The target was bacterial SsrA-binding protein, the partner of tmRNA in the rescue of stalled ribosomes. Its site spanned strands, loops and the edges of helices, where nonpolar side chains and exposed backbone lay among many lysines and arginines. The binding effects described here were predicted, as were the structures, and none should be taken as an experimental result.

Target sequence: MSSIIQNKKAFFEYEVLDRFEAGIALVGTEVKSLRAGKVKIIEAFCRVTNDGQLELHQLDISPYEFGNQNNHDRSRVRKLLMKHSEIRKLGQMIKEKGLTLIPISMYFKRGKVKVEIALAKGKKLHDKRASLKEKDTQREIDRAIKGGG

The starting design, a 94-residue minibinder, served as the initial baseline: ESEEELVEKLKNELQQILFEILEEDEDEEEPKITKKEEKRILKEAKKAIKDFGFTFLGSKIKYEDGIPSDWLVYVKTKKGNTYKIPVPFSIAPQ

Co-folded model of the target and the binder:
């Protein structure tokens, strides 16, 4: 297992609640650029679509130097791969609890690229919180997600 | 839906089939595709293609530097058009 990149900024901005490993569908030029470490992850985020797809947005993979006419779009939306049942549960948790899904690292595992993604919530300081409302705000978010159906 | 949108949805399903079968064990697993896995991938692919109303024409694994790069799936749509659907393995060459 070989590290490609870590999103250290995410731990300053978010409280990480849980972590999951996902595969990622990449074209050959993207995989070669990742082998060279030519990637930016700090602005990337994930979403679950209405049709149950897990997407990785704003991942910047630099063009591969020797990629001819079939080089990639560096910030295209990419499909993350997990079992459908797990994607469905992630979508429900995001919706019910107002959580954010972010990529926190990428690495090679047996020649395959893996992305570690995290269920996270914004830290109160970053979210312009008032300290006296912190507990009540979290309860309101939880109720809106659960009851807002 | 356009035919191109249906083909893209099929590609997503084929990608999912490839992933789930190759990742059944979450430990430090085999980097190669076994014959049993290959049979399962093909069986599930044919089922999905039929469910989309398409006809399976064939498939093959494309290799780069001895490593699987893409699973190429060939289908015929209801309108009679033929598509080559590349489903990447996303494996880095050495």
């Amino acid at each position: 297992m070989s590290s490609i990149i870590q999103n250290k900024k995410a731990f300053f901005e978010y409280e990480v609640l849980d972590r999951f490993e996902a595969g990622i569908a990449l074209v050959g030029t993207e995989v070669k650029s990742l082998r060279a470490g030519k990637v930016k992850i700090i602005e990337a985020f994930c979403r679950v679509t209405n049709d149950g797809q897990l997407e990785l947005h704003q991942l910047d993979i630099s063009p591969y130097e020797f990629g001819n006419q079939n080089n990639h779009d560096r910030s295209r939306v990419r499909k993350l791969l997990m079992k459908h049942s797990e994607i469905r549960k992630l979508g429900q948790m995001i919706k019910e609890k107002g959580l954010t899904l972010i990529p926190i690292s990428m690495y090679f595992k047996r020649g395959k690229v893996k992305v570690e993604i995290a269920l996270a919530k914004g830290k109160k300081l970053h979210d312009k919180r008032a300290s006296l409302k912190e507990k009540d705000t979290q309860r309101e978010i939880d109720r809106a997600i659960k009851g807002g159906g | 839906e356009s035919e191109e949108e249906l083909v893209e949805k099929l590609k997503n399903e084929l990608q999912q089939i490839l992933f789930e079968i190759l990742e059944e064990d979450e430990d430090e697993e085999e980097p190669k595709i076994t014959k049993k896995e290959e049979k399962r991938i093909l069986k599930e692919a044919k089922k999905a293609i039929k469910d989309f109303g398409f006809t399976f024409l064939g498939s093959k694994i494309k290799y780069e530097d001895g490593i699987p790069s893409d699973w190429l799936v060939y289908v015929k749509t209801k309108k009679g058009n033929t598509y080559k659907i590349p489903v990447p393995f996303s494996i880095a060459p050495q």

The binder's first helix laid N12, Q15, Q16, F19 and E23 against the target. Near the other end of the binder, P88 on the third strand and S90, I91 and A92 in the following loop formed a second patch. Each mutant was built on, and compared with, the best design so far.

The prediction for the L22->A/E29->N mutant was that it bound the target far worse than the baseline. Binder L22, in the first helix, had only grazed target K112, and loop residue E29 had grazed target R110. The mutant could not be placed reliably on the target. Such faint contacts did not explain the loss, although the leucine may have supported the binder's own fold.

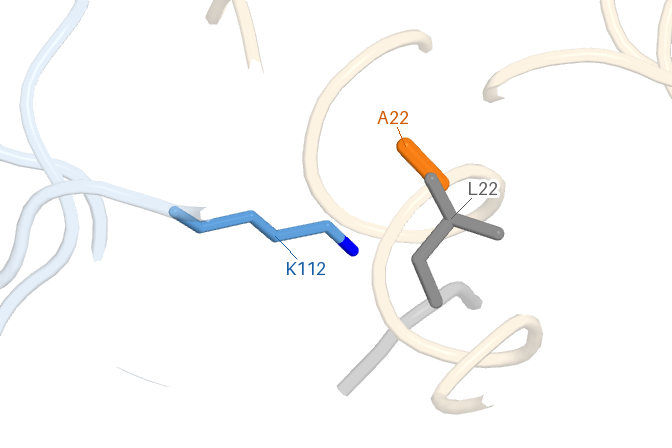
The L22->A swap beside target K112, with the old side chain gray, the new one orange and the target blue. Here and below, any dashes link polar atoms that lie close in one sampled model; a bond that most other predictions lack is treated as absent in the text.

The Q16->N/I91->M mutant was judged likely to bind much less avidly than the baseline. Binder Q16 had hydrogen-bonded to the backbone of target M82 and rested against H84, while binder I91 lay on target K112. No dependable complex emerged. Asparagine keeps the amide but is one carbon shorter and may have fallen short of the backbone, though the methionine could also have contributed.

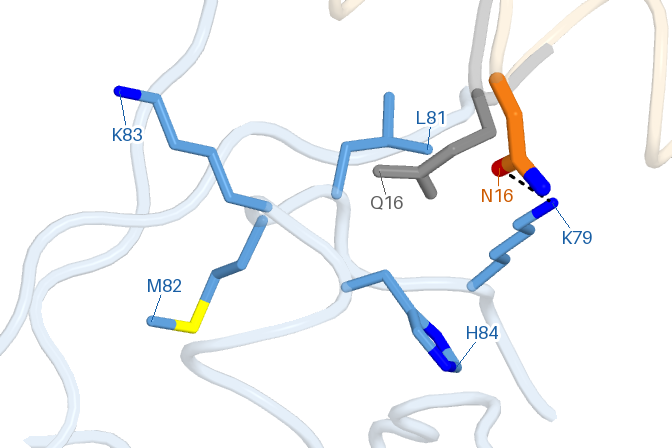
The Q16->N swap near target M82 and H84.

With E20->M/S90->I, predicted engagement with the target faded sharply. Binder E20, in the first helix, had merely brushed target K83 and H84. Binder S90, however, had sat against target L26 and hydrogen-bonded to the backbone of I24 and L26. Isoleucine is bulkier and has no hydroxyl for those bonds, which made it the likelier cause, but the mutant's position was too uncertain to check this.

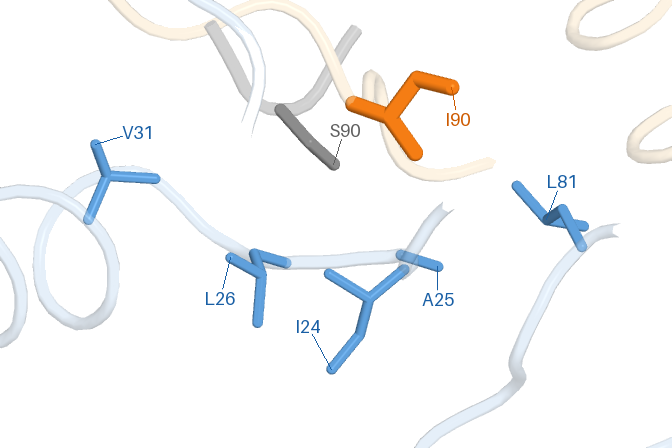
The S90->I swap among target I24, A25 and L26.

For L22->E/E26->Y, the modelled outcome was far weaker binding. Binder L22 had only a marginal contact with target K112, and loop residue E26 had no consistent partner. A glutamate near a lysine might seem attractive, yet no convincing complex formed. As with alanine, removing a hydrophobic leucine may have unsettled the helix's packing, something the interface contacts could not show.

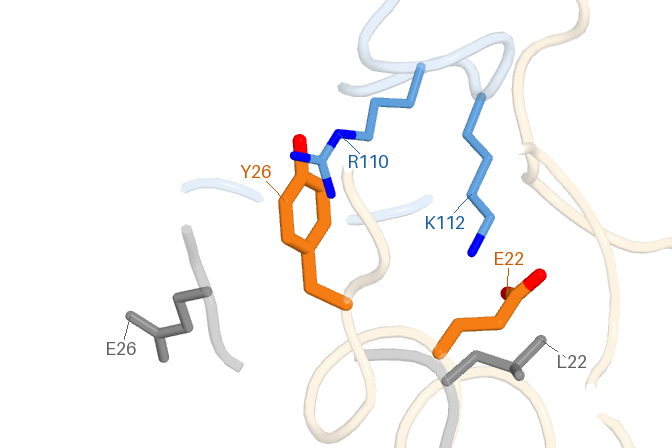
The L22->E and E26->Y swaps with target R110 and K112.

The F19->T/P93->H mutant was expected to bind far less avidly than the baseline. The ring of binder F19 had covered target L81 and M82, whereas P93, in the terminal loop, skimmed target K32 and R35. The mutant found no well-defined placement. Threonine is small, polar and poorly suited to a helix, so it plausibly left the hydrophobic patch uncovered.

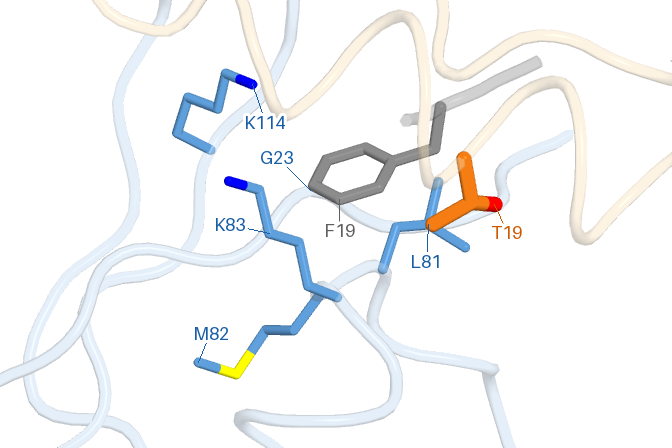
The F19->T swap near target L81 and M82.

Under F19->Y/E28->W, computed engagement remained about steady, and the baseline was kept. Binder Y19 lay on target L81 and M82 just as phenylalanine had, suggesting that the ring was enough and the hydroxyl was tolerated. In the binder's loop, W28 leaned on target K112, where E28 had brushed R110. This new contact came with no net gain.

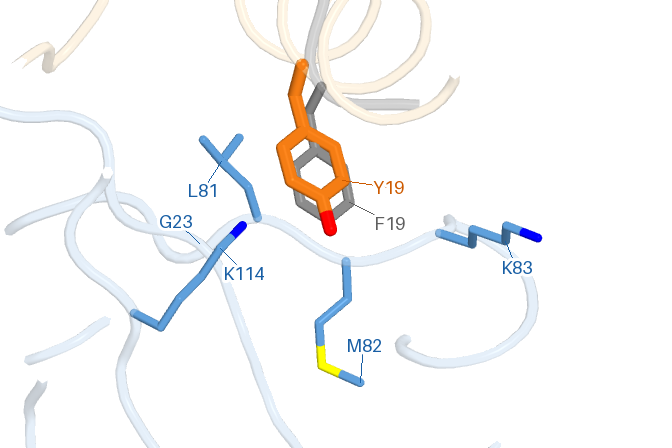
The F19->Y swap near target L81 and M82.

The forecast for N12->F/Q15->R was much poorer binding. In the binder's first helix, N12 had fitted against target Q53 and K79, and Q15 against A25, K79 and L81. The mutant yielded no trustworthy complex. Both replacements were larger and may have crowded the interface, and the arginine would have brought a positive charge close to target K79.

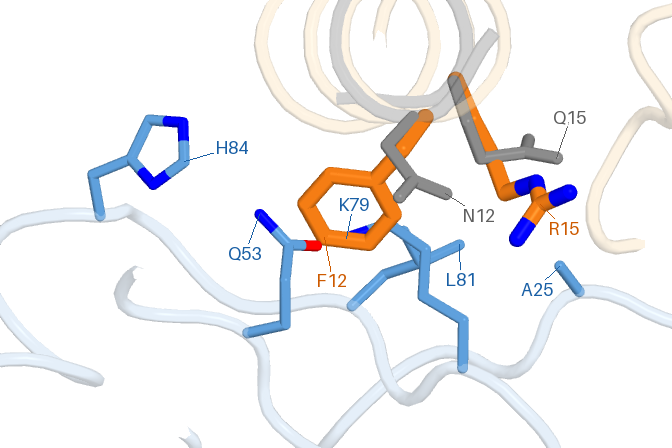
The N12->F and Q15->R swaps with target A25, Q53, K79 and L81.

The E20->Y/E28->Y mutant was predicted to bind with far less avidity than the baseline. Binder E20 had lain at the fringe of target K83 and H84, and binder E28 at the fringe of R110. How the mutant would sit remained unresolved, and these slight contacts offered little explanation. Losing acidic side chains may have weakened a general attraction to the basic site, although E28 had been replaced in the F19->Y/E28->W mutant without net cost.

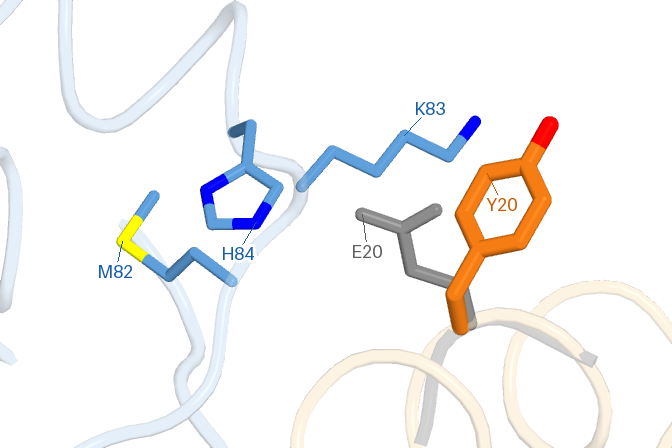
The E20->Y swap near target K83 and H84.

With F19->L/E28->D, modelled engagement fell steeply. Binder F19 had packed against target L81 and M82, while E28 had little contact beyond a touch on target R110. The mutant had no reliable binding position. Since aspartate preserved the loop's charge, the leucine was the stronger suspect. Hydrophobicity alone seemed insufficient at position 19, where a broad, flat ring could cover more of the target.

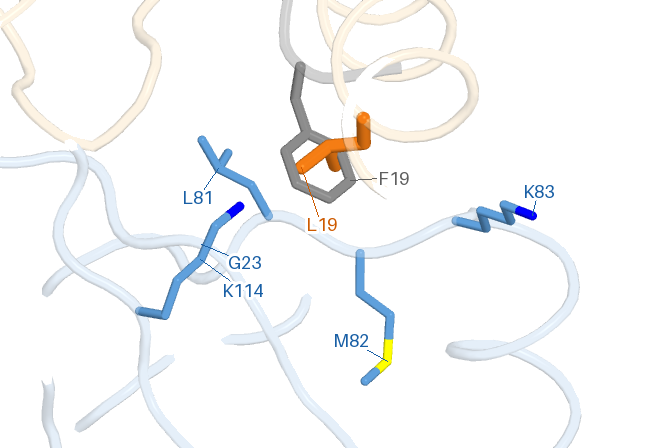
The F19->L swap near target L81 and M82.

For Q16->N/E29->D, the prediction was weaker binding, though the drop was less severe than the earlier ones. Each swap shortened a side chain while keeping its functional group, and the resulting complex was uncertain. Binder E29 had hardly reached target R110, whereas Q16 had bonded to the backbone of target M82. The setback in both N16 mutants suggested that glutamine's length mattered.

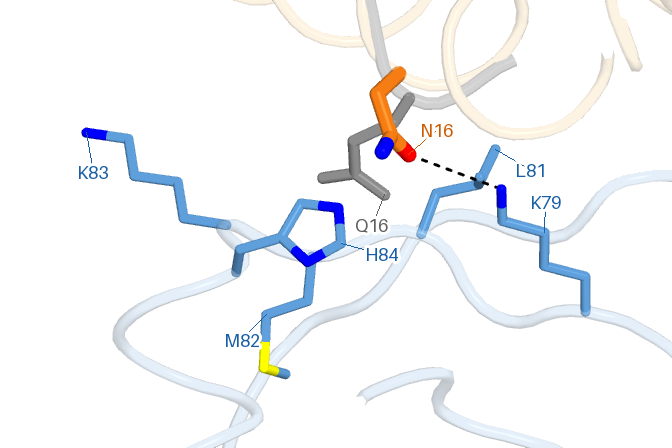
The Q16->N swap with target M82, K83 and H84.

The Q16->A/E23->D mutant was judged likely to bind far less avidly than the baseline. Alanine could not reproduce binder Q16's hydrogen bond to target M82 and offered little surface to H84. Binder E23 had formed salt bridges with target K112 and K114, which the shorter aspartate might have struggled to reach. With no credible complex to inspect, the two effects could not be separated.

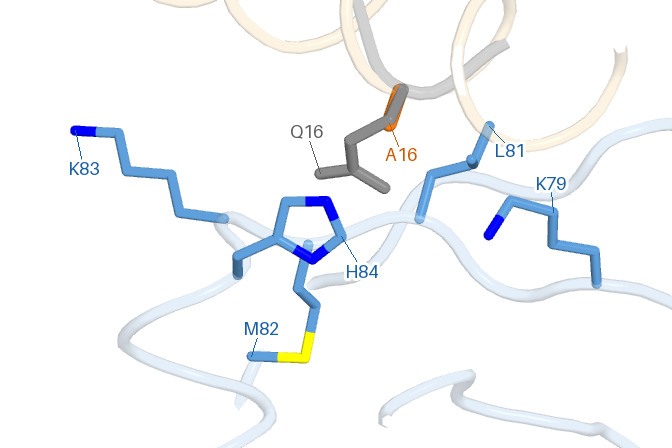
The Q16->A swap near target M82 and H84.

Predicted engagement intensified with F19->W/P93->Y, and this mutant became the baseline. Binder W19 rested on target L81 and M82, the same partners as before, while Y93 only skimmed target R35, where proline had skimmed both K32 and R35. The larger indole ring may have covered the hydrophobic patch more fully. That reading fitted the preference for aromatics at position 19, but the tyrosine's share was unknown.

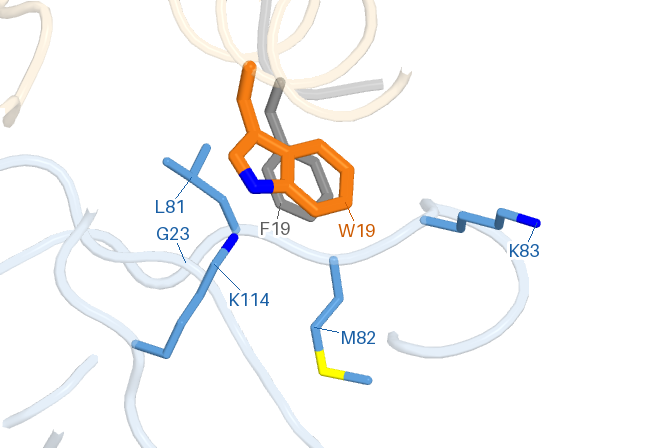
The F19->W swap near target L81 and M82.

The computed result for I91->A/Q94->E was far worse binding than the new baseline. In the binder's terminal loop, A91 kept the light touch on target V31 and G111 that isoleucine had in this baseline. Binder Q94 had grazed target R35, whereas E94 lay against K32 and formed a salt bridge with it. Meanwhile, binder S90 lost its packing against target L26. The loop may have shifted, gaining an exposed ion pair at the expense of a closer fit.

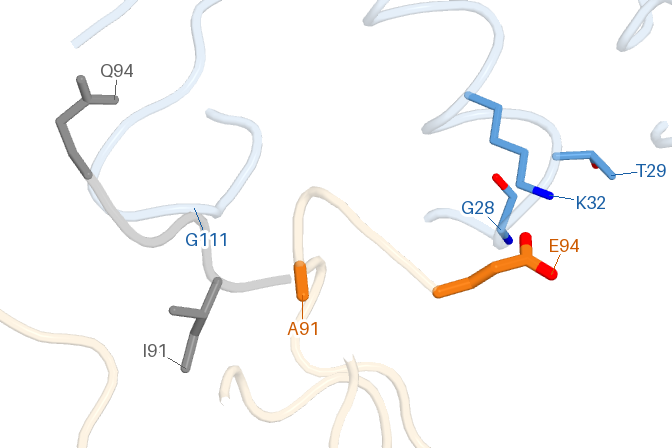
The I91->A and Q94->E swaps with target G28, K32 and G111.

The K35->E/A92->K mutant was expected to bind much less avidly than the baseline. Position 35, in the binder's second helix, had no lasting target contact with either side chain. Binder K92 retained alanine's packing on target F108 and its backbone hydrogen bond with G111, and also pressed against R35 and G111. Despite the added contact, a lysine beside target R35 probably brought charge repulsion, though an indirect effect of E35 could not be excluded.

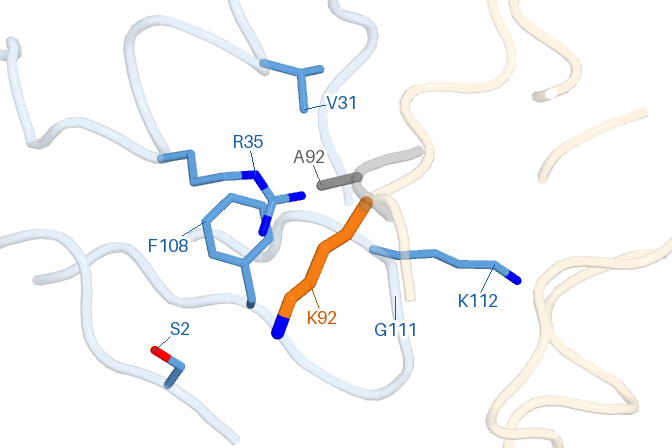
The A92->K swap among target R35, F108 and G111.

With Q16->G/E26->L, predicted engagement dropped markedly, leaving no dependable complex. Glycine removed the side chain through which binder Q16 had met target M82 and H84, and it also tends to loosen helices. In this baseline, binder E26 had made a backbone hydrogen bond to target R110. Leucine could in principle have kept that bond, so suspicion again fell mainly on position 16.

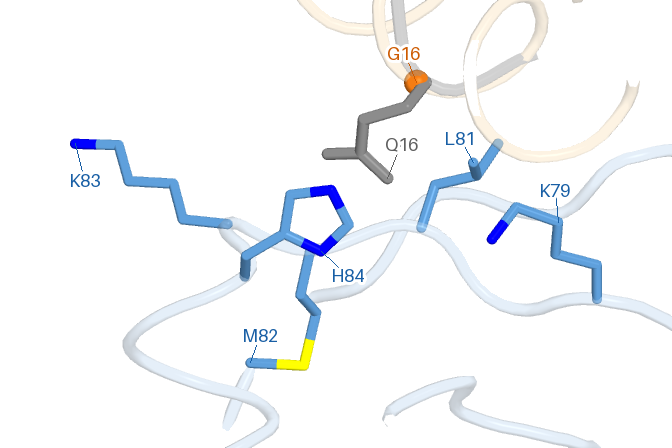
The Q16->G swap near target M82 and H84.

For L6->E/Y93->P, the prediction was far better binding, and the mutant replaced the baseline. Position 6, in the binder's first helix, made no regular target contact before or after. Where Y93 had skimmed target R35, the restored proline packed against K32 and made a backbone hydrogen bond to R35. Binder A92 gave up its contact with target F108 and its backbone bond with G111, settling instead against G28 and K32.

Proline's rigidity may have helped seat the loop on this target helix. Yet the starting design also had P93 and only skimmed the helix with it, so proline alone did not explain the fit. E6 may have acted through the binder's fold or its overall charge.

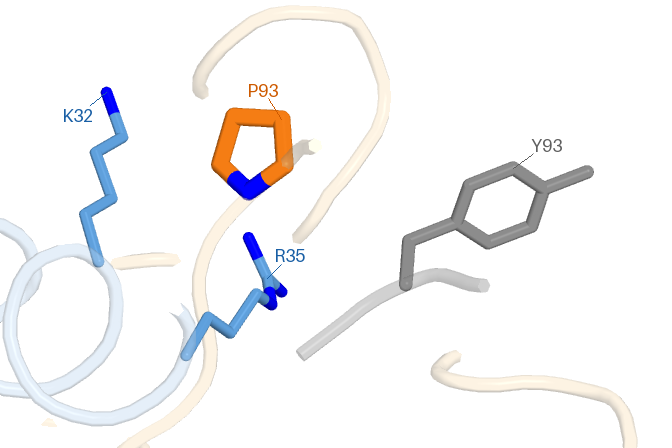
The Y93->P swap beside target K32 and R35.

The E23->R/E64->D mutant was judged likely to bind far less avidly than the baseline, which was retained. Binder E23 had formed a salt bridge with target K114, despite lying near the similarly charged E21. R23 lost that bridge and approached target K83, another positive charge. On the binder's first strand, D64 preserved glutamate's salt bridge with target K32. Binder A92 also lost its packing on target G28 and K32 and its backbone bond to R35. The charge reversal was the more plausible cause, though it was not tested alone.

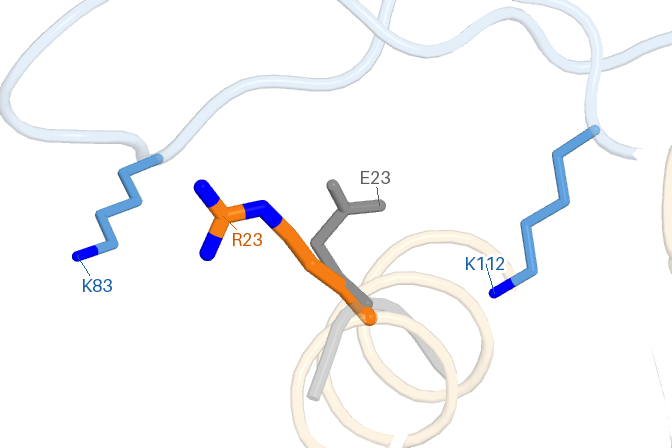
The E23->R swap near target K83 and K112.

The best design was therefore the L6->E/Y93->P mutant, which carried W19 forward. With proline restored, it differed from the start only by L6->E/F19->W, and it was predicted to bind far better, with a confidently modelled interface.

Final sequence: ESEEEEVEKLKNELQQILWEILEEDEDEEEPKITKKEEKRILKEAKKAIKDFGFTFLGSKIKYEDGIPSDWLVYVKTKKGNTYKIPVPFSIAPQ

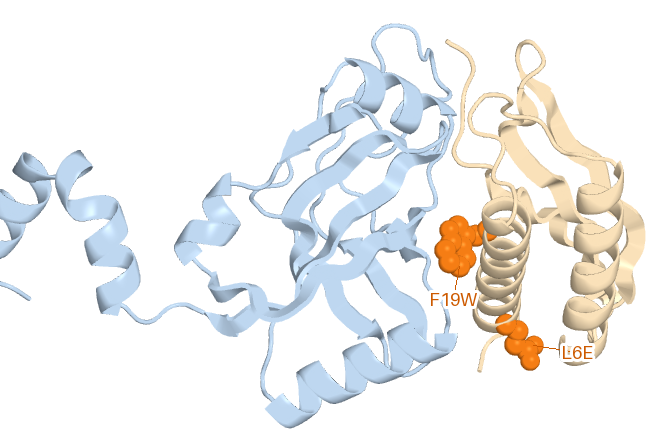
The whole final complex, with the target pale blue, the binder pale orange and the side chains that differ from the start as orange spheres.

Because swaps came in pairs, the preferences of individual positions remained inferences. On the binder's first helix, the predictions favored an aromatic at 19 over target L81 and M82, with tryptophan in the best design. They also favored glutamine at 16 to reach the backbone of target M82, and glutamate at 23 to meet target K114. Moderately sized, neutral side chains at 12 and 15 suited the surface around target K79, and leucine at 22 appeared worth keeping.

In the second patch, the favored arrangement placed binder P88 and S90 against target L26, with the serine bonding to the backbone of target I24 and L26. Compact A92 and P93 fitted along the target helix from G28 to R35, while an acid at binder position 64 paired with target K32. The predictions argued against shortening binder Q16, losing the ring at 19, filling position 90 with a bulky hydrophobe, or placing positive charges at 15, 23 or 92 beside the target's own lysines and arginines.